# Mutating a nanobody against a Hyphomicrobium DUF1488 protein

The surface that the nanobody covers on its target, a DUF1488 domain-containing protein from Hyphomicrobium, is assembled from helices, strands and the loops between them. It mixes hydrophobic side chains with both acidic and basic ones.

Target sequence: MLRKLLNRPARCKGADDPAQPLLPTTEAAEIDGLAVRWIMTDGKKNIVCWARAAALEKLEANPDLEKASYLEAFQRHRQKFEAAAATIHKRGLLDGNAIVVRKENV

Starting nanobody: QVKLEESGGGLVQAGGSLRLSCAASGSTSTIKYIGWFRQAPGKEREFVADINVKRGSTYYADSVKGRFTIYRDNYKNTVYLQMNSLKPEDTAVYYCNASRPGSDDQYWGQGTQVTVSS

Predicted structure:
């Protein structure tokens, strides 16, 4: 079982297939340890996305944001997280099979 | 650098108890959370529990609430996971994890095996 394409430069940088837009789904987001996990789709498959705690803290301007507040913070900034995830997806910068939105992406 | 050393894993019968320990050393003064993840064979690593090392607040995955308790020893930078009423589905390698505020830095231990037989 191999992790695909982590940190790997592509010869044509994903030019073989047209990029599909990354779209929201109706599945609920959930706290999962160090992040909020939510699901997006490219029209063919579901793609797991992670909003890291440092990104949540940055957007809330609150370095003391409690884990119990992560979901509300995520929902307040969901459009920004989804836009960041779409940018990462378009650039082919997946982390394994998932999209990770970090502090630098927001 | 932060180093995490786990201990306390082992083999236990269903319904039994174990206590895991995670000793943190190095540049620990800015660590926000210390906690535990686990990974069963053929499954993705999943969150178990953590503790905010400054405030003492705790958070648990639904699958372990009421059975597991996380707490810390303020004098030794050690975090404990008391695991009671163990079930075969708790069988996994348990990894200690530490994270810093304001960054995505995470630190991982090498893991300790927990096996729960029926």
């Amino acid at each position: 079982m191999l992790r695909k394409l982590l940190n790997r430069p592509a010869r044509c940088k994903g030019a073989d297939d047209p990029a599909q837009p990354l779209l929201p789904t109706t599945e609920a987001a959930e706290i999962d340890g160090l992040a909020v996990r939510w699901i997006m789709t490219d029209g063919k498959k579901n793609i797991v996305c992670w909003a890291r705690a440092a990104a949540l803290e940055k957007l809330e301007a609150n370095p003391d944001l409690e884990k119990a507040s992560y979901l509300e913070a995520f929902q307040r900034h969901r459009q920004k997280f989804e836009a960041a995830a779409a940018t990462i997806h378009k650039r082919g910068l997946l982390d394994g099979n998932a999209i990770v939105v970090r502090k630098e992406n927001v | 650098q932060v180093k995490l050393e786990e201990s306390g894993g082992g083999l236990v019968q269903a319904g039994g108890s174990l206590r895991l320990s995670c000793a943190a050393s190095g540049s620990t003064s800015t660590i926000k959370y210390i906690g535990w993840f686990r990974q069963a064979p053929g499954k993705e690593r999943e969150f178990v529990a953590d503790i905010n090392v400054k405030r003492g607040s705790t958070y648990y995955a639904d699958s372990v609430k009421g059975r597991f308790t996380i707490y810390r020893d303020n004098y030794k930078n050690t975090v404990y996971l008391q695991m009671n009423s163990l079930k075969p589905e708790d069988t996994a390698v348990y990894y200690c994890n530490a994270s810093r505020p304001g960054s995505d830095d995470q630190y991982w231990g090498q893991g300790t095996q927990v096996t729960v037989s029926s």

Numbering runs sequentially along each chain, without an antibody scheme. All structures and changes in binding described here are predicted, not measured. Each round mutates the working design, the best so far, and is compared with it.

## Round 1: S99Y+G102E

Carrying S99Y+G102E, the nanobody is predicted to attach far more firmly, and this becomes the working design. The starting sequence has no reliable placement on the target, but the mutant does. In CDR3, Tyr99 lies against target Leu34 and hydrogen-bonds to target Arg52. Binder Glu102 forms a salt bridge and a backbone hydrogen bond with target Lys103, although it sits near the like charge of target Glu57. The credit cannot be divided between the mutations.

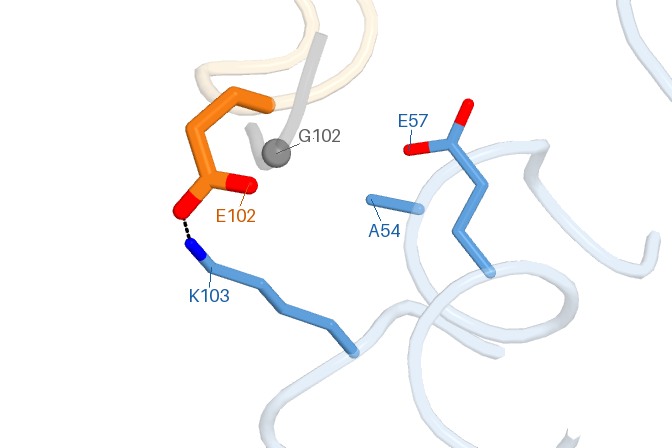
G102E near target Ala54, Glu57 and Lys103, with the old side chain gray, the new one orange and target residues blue. Here and below, any dashes link polar atoms that lie close in one sampled model; the text goes by what most predictions agree on, which may be fewer bonds.

## Round 2: R55K+Y99F

It would seem that R55K+Y99F leaves predicted affinity lower, so it is set aside. In CDR2, Lys55 keeps the salt bridge to target Glu66 but lacks the packing that arginine adds. Phe99 touches target Leu34 and Ala53 but, having no hydroxyl, cannot bond to Arg52. Binder Tyr33 also loses its hydrogen bond to target Tyr70. Either mutation could be responsible.

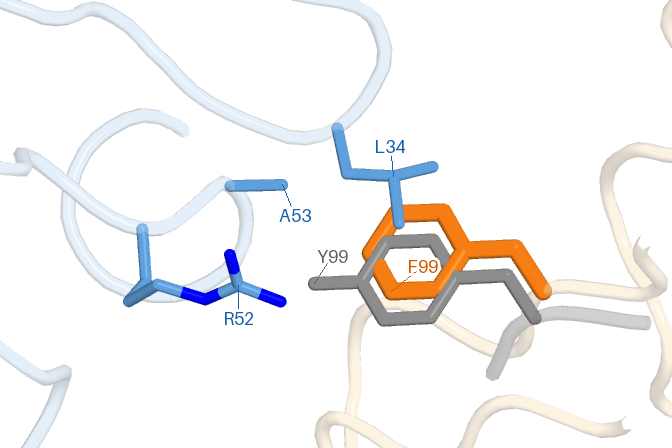
Y99F with target Leu34, Arg52 and Ala53.

## Round 3: Y59R+Y99H

With Y59R+Y99H, the nanobody is probably a far weaker binder than the working design, and the model cannot place it with confidence. The pair removes the CDR2 ring that rests on target Ile31 and Lys67, along with the CDR3 tyrosine on Leu34. Arginine may be unwelcome beside a lysine, and histidine is shorter and more polar than tyrosine, but their effects are not separated.

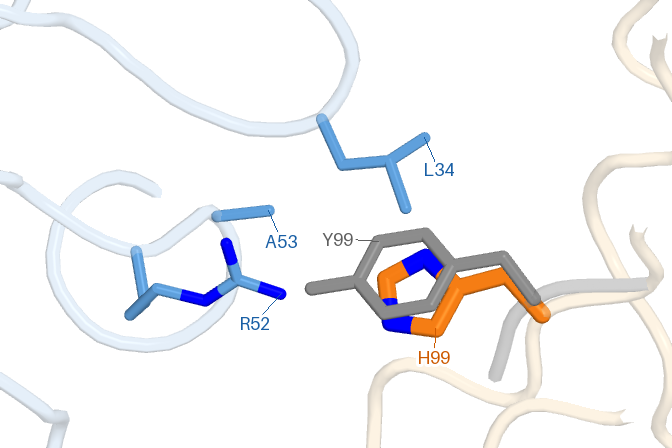
Y99H laid onto the earlier design's pose, with target Leu34, Arg52 and Ala53.

## Round 4: Y59F+D104Q

The computed outcome for Y59F+D104Q, relative to the working design, is a loss. Phe59 preserves the contacts with target Ile31 and Lys67. In CDR3, Gln104 gives up the aspartate's salt bridges to target Arg52 and Arg102, instead touching Ala54 and Lys103 and hydrogen-bonding to target Glu104. The lost charge is a plausible cause, although neighbouring binder contacts also shift.

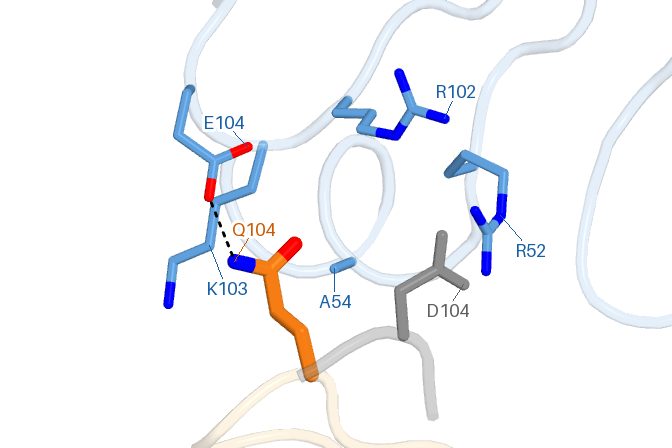
D104Q with target Arg52, Ala54, Arg102, Lys103 and Glu104.

## Round 5: E102V

Carrying E102V, the nanobody is expected to hold the target more firmly, and the mutation is kept. Valine retains the backbone hydrogen bond to target Lys103, shedding both the salt bridge and the unfavorable approach to target Glu57. Binder Pro101 now settles against Glu57, and Tyr99 switches its hydrogen bond from Arg52 to the backbone of target Ala54. Binder Asp104 loses its bridge to target Arg102. Relief of repulsion in this pose may outweigh the lost ion pairs.

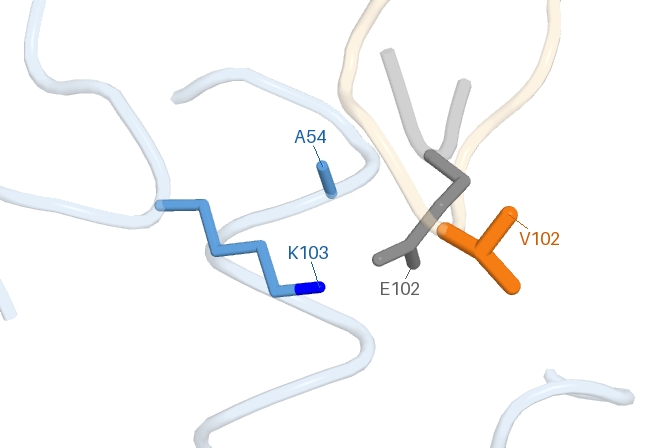
E102V with target Ala54 and Lys103.

## Round 6: Y99F

Y99F appears to leave computed affinity much lower and is discarded. The ring still meets target Leu34 and Ala53, but the bond to the Ala54 backbone disappears. Binder Tyr33 also loses its hold on target Leu34 and Tyr70, and Pro101 leaves Glu57. Since only a hydroxyl is removed, that group probably helps seat the wider interface.

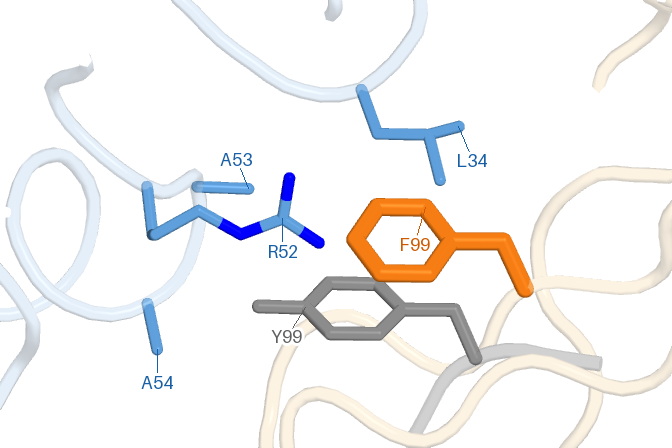
Y99F with target Leu34, Arg52, Ala53 and Ala54.

## Round 7: Y99R

With Y99R, the nanobody is predicted to be a far weaker binder than the working design, and no dependable complex emerges. Arginine can donate hydrogen bonds, but it replaces the ring on target Leu34 and Ala53 with a flexible chain whose charge may clash with nearby target Arg52.

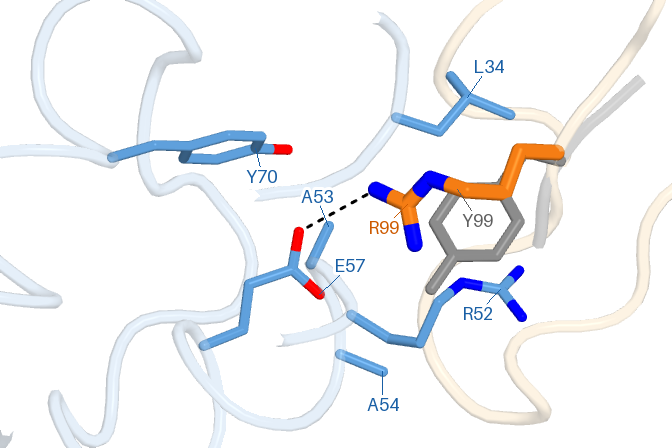
Y99R with target Leu34, Arg52, Ala53, Ala54, Glu57 and Tyr70.

## Round 8: R55Y+D104R

Against the working design, the predicted outcome for R55Y+D104R is a large loss. Tyr55 contacts target Asp64 and abandons the salt bridge to Glu66. Binder Arg104 only grazes target Arg52, with which the aspartate forms an ion pair. Two salt bridges vanish together, and new contacts from binder Lys32 and Tyr33 evidently do not compensate.

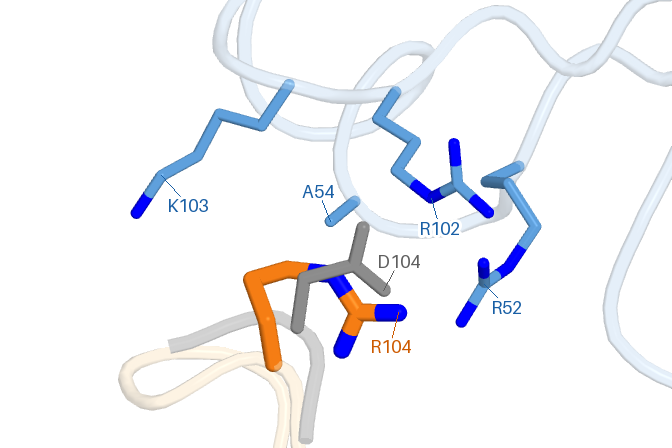
D104R with target Arg52, Ala54, Arg102 and Lys103.

## Round 9: Y33R+D104Q

Carrying Y33R+D104Q, the nanobody is expected to attach far less firmly, and its position becomes uncertain. In the working design, Tyr33 of CDR1 lies against target Leu34 and Lys67 and hydrogen-bonds to Tyr70. The pair removes this ring and also neutralizes the binder's partner for target Arg52, so neither change can be blamed alone.

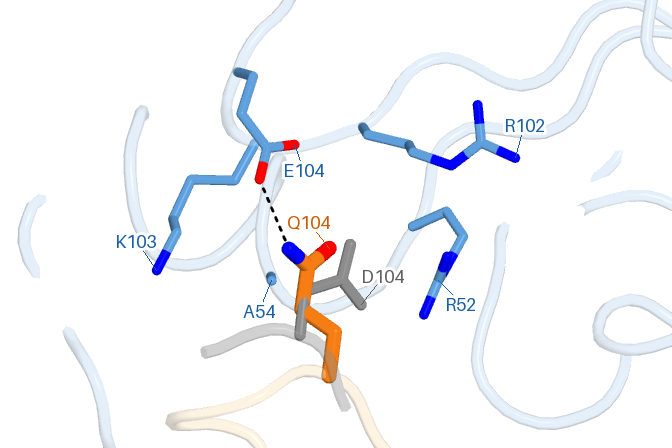
D104Q with target Arg52, Ala54, Arg102, Lys103 and Glu104.

## Round 10: Y33F

It would seem that Y33F lowers predicted affinity sharply, so tyrosine stays. Phenylalanine maintains the packing with target Leu34 and Lys67, and the only contact lost is the hydrogen bond to target Tyr70. This suggests that the hydroxyl matters greatly here too.

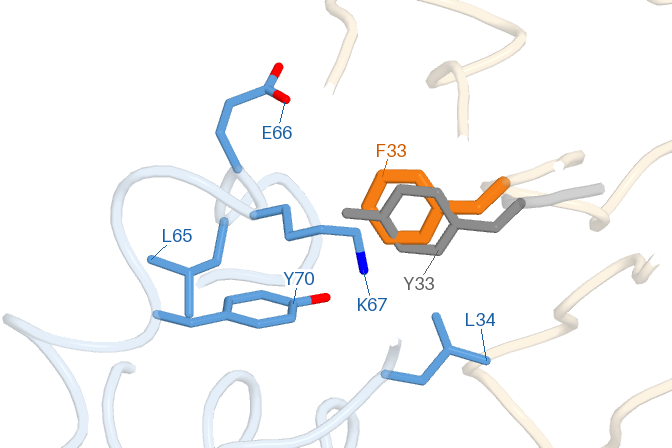
Y33F with target Leu34, Leu65, Glu66, Lys67 and Tyr70.

## Round 11: D104M

With D104M, the nanobody is probably a much weaker binder than the working design, and it has no trustworthy modelled pose. Binder Asp104 pairs with target Arg52 and touches Ala54. Methionine could offer packing but no charge, which points to the salt bridge as the important contribution.

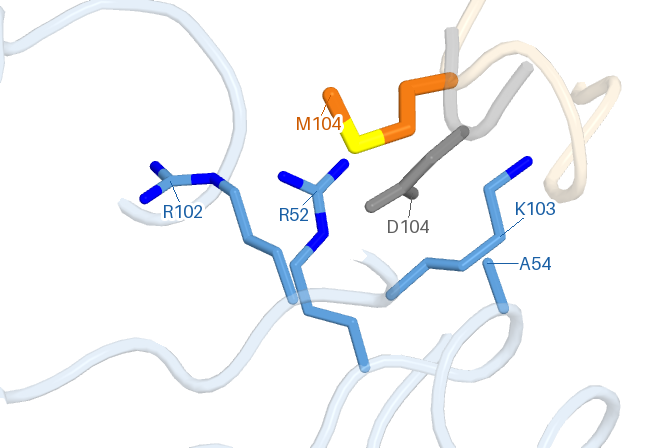
D104M with target Arg52, Ala54, Arg102 and Lys103.

## Round 12: Q106E

The computed outcome for Q106E is a gain, and it joins the working design. This CDR3 residue keeps its contact with target Leu34 and adds a salt bridge to target Arg52. Glutamate has nearly the shape of glutamine, so it likely supplies a second acidic partner for the arginine at little cost to fit.

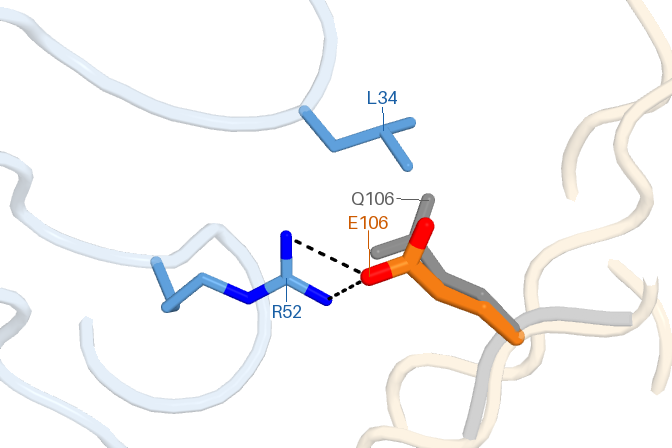
Q106E with target Leu34 and Arg52.

## Round 13: V102E

Carrying V102E, the nanobody is predicted to attach with about equal firmness, and valine is retained. Both residues make the backbone hydrogen bond to target Lys103. This time the glutamate neither bridges to that lysine nor approaches target Glu57, so valine's earlier advantage seems to depend on the surrounding design.

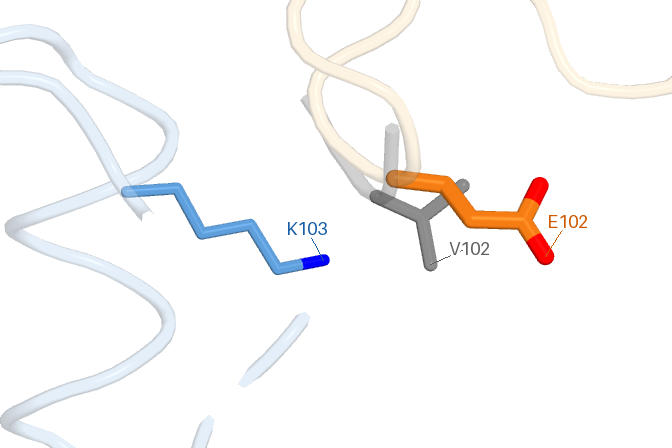
V102E with target Lys103.

## Round 14: N97L

N97L appears to leave predicted affinity about where it was and is not adopted. Leucine at this CDR3 position presses against target Leu34, which asparagine only brushes, but the binder's framework Phe37 loses contact with the same residue. One hydrophobic contact may simply replace another.

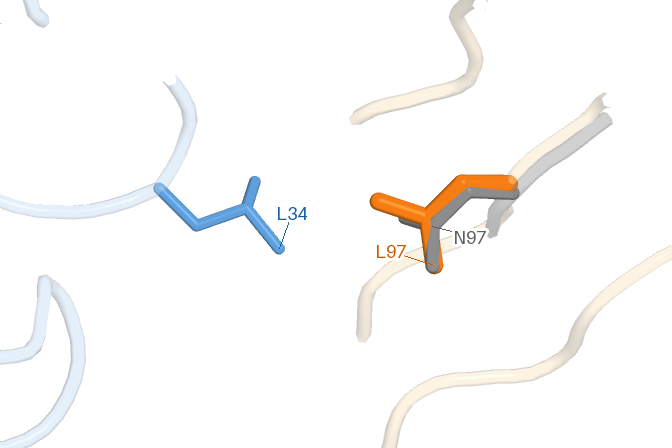
N97L with target Leu34.

## Round 15: D104M

With D104M, now alongside Glu106, the nanobody is again expected to be far weaker than the working design, with no secure placement. Removing the aspartate would relieve its proximity to target Glu104, but also removes its bridge to target Arg52. Binder Glu106 apparently cannot stand in for it.

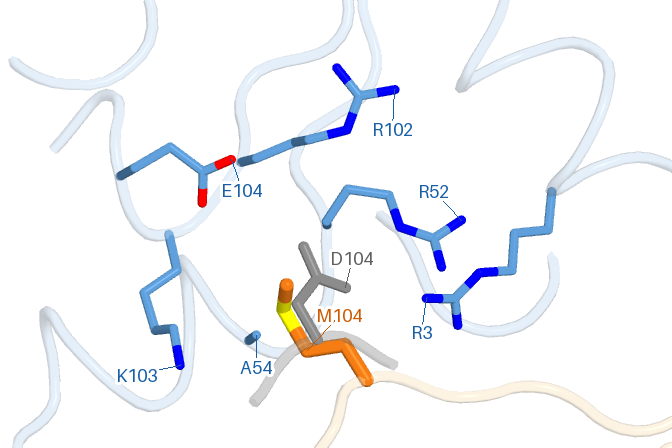
D104M with target Arg3, Arg52, Ala54, Arg102, Lys103 and Glu104.

## Round 16: T30I+Y99S

Relative to the working design, the predicted outcome for T30I+Y99S is a large loss, and the pose is no longer reliable. Thr30 in CDR1 has no persistent target contact, whereas Tyr99 engages target Leu34, Ala53 and the Ala54 backbone. Serine's hydroxyl probably lacks the reach, and the ring is gone, although T30I may also contribute.

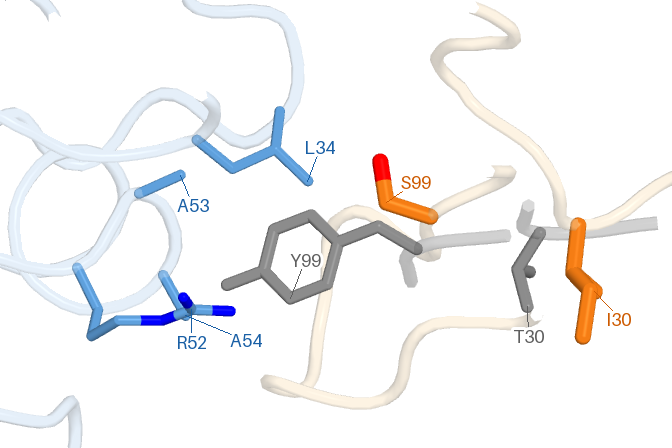
T30I+Y99S with target Leu34, Arg52, Ala53 and Ala54.

## Round 17: Y33L

Carrying Y33L, the nanobody is predicted to attach far less firmly, and the mutation is dropped. Leucine only skims target Leu34, Lys67 and Tyr70, whereas tyrosine rests on Lys67 and bonds to Tyr70. Binder Lys32, Phe37 and Asp50 find new contacts, but Phe37 leaves target Leu34 and Pro101 leaves Glu57. Hydrophobicity alone seems insufficient.

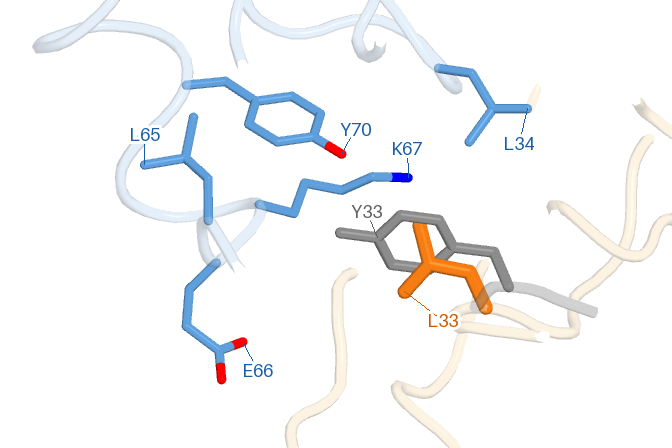
Y33L with target Leu34, Leu65, Glu66, Lys67 and Tyr70.

## The final design: S99Y+G102V+Q106E

The best design overall comes from round 12. It has a confidently modelled interface and is predicted to bind far better than the starting nanobody.

Final sequence: QVKLEESGGGLVQAGGSLRLSCAASGSTSTIKYIGWFRQAPGKEREFVADINVKRGSTYYADSVKGRFTIYRDNYKNTVYLQMNSLKPEDTAVYYCNAYRPVSDDEYWGQGTQVTVSS

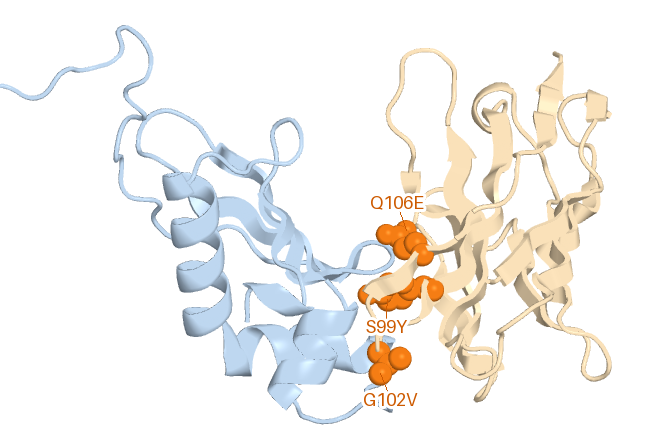
The final complex, with the target pale blue, the binder pale orange and side chains that differ from the start as orange spheres.

## What the target wants from a binder

The predictions favor tyrosine at binder positions 33 and 99, where each ring packs while its hydroxyl bonds to target Tyr70 or the Ala54 backbone, respectively. They also favor acids at binder positions 104 and 106, facing target Arg52. Binder position 102 contacts target Lys103 through a backbone bond and accepts valine or glutamate in the final setting.

Other contacts are untested or changed only in pairs. Binder Arg55 pairs with target Glu66, Lys32 with Glu57 and Asp50 with Lys67, while Tyr59 covers target Ile31 and Lys67. The framework's Phe37 and Phe47 lie against target Leu34 and Gly33.

The predictions argue against removing either key tyrosine's hydroxyl or ring, against neutralizing or reversing the charge of binder Asp104, and probably against bringing an acid close to target Glu57. Extra hydrophobic bulk at binder position 97 offers no predicted benefit.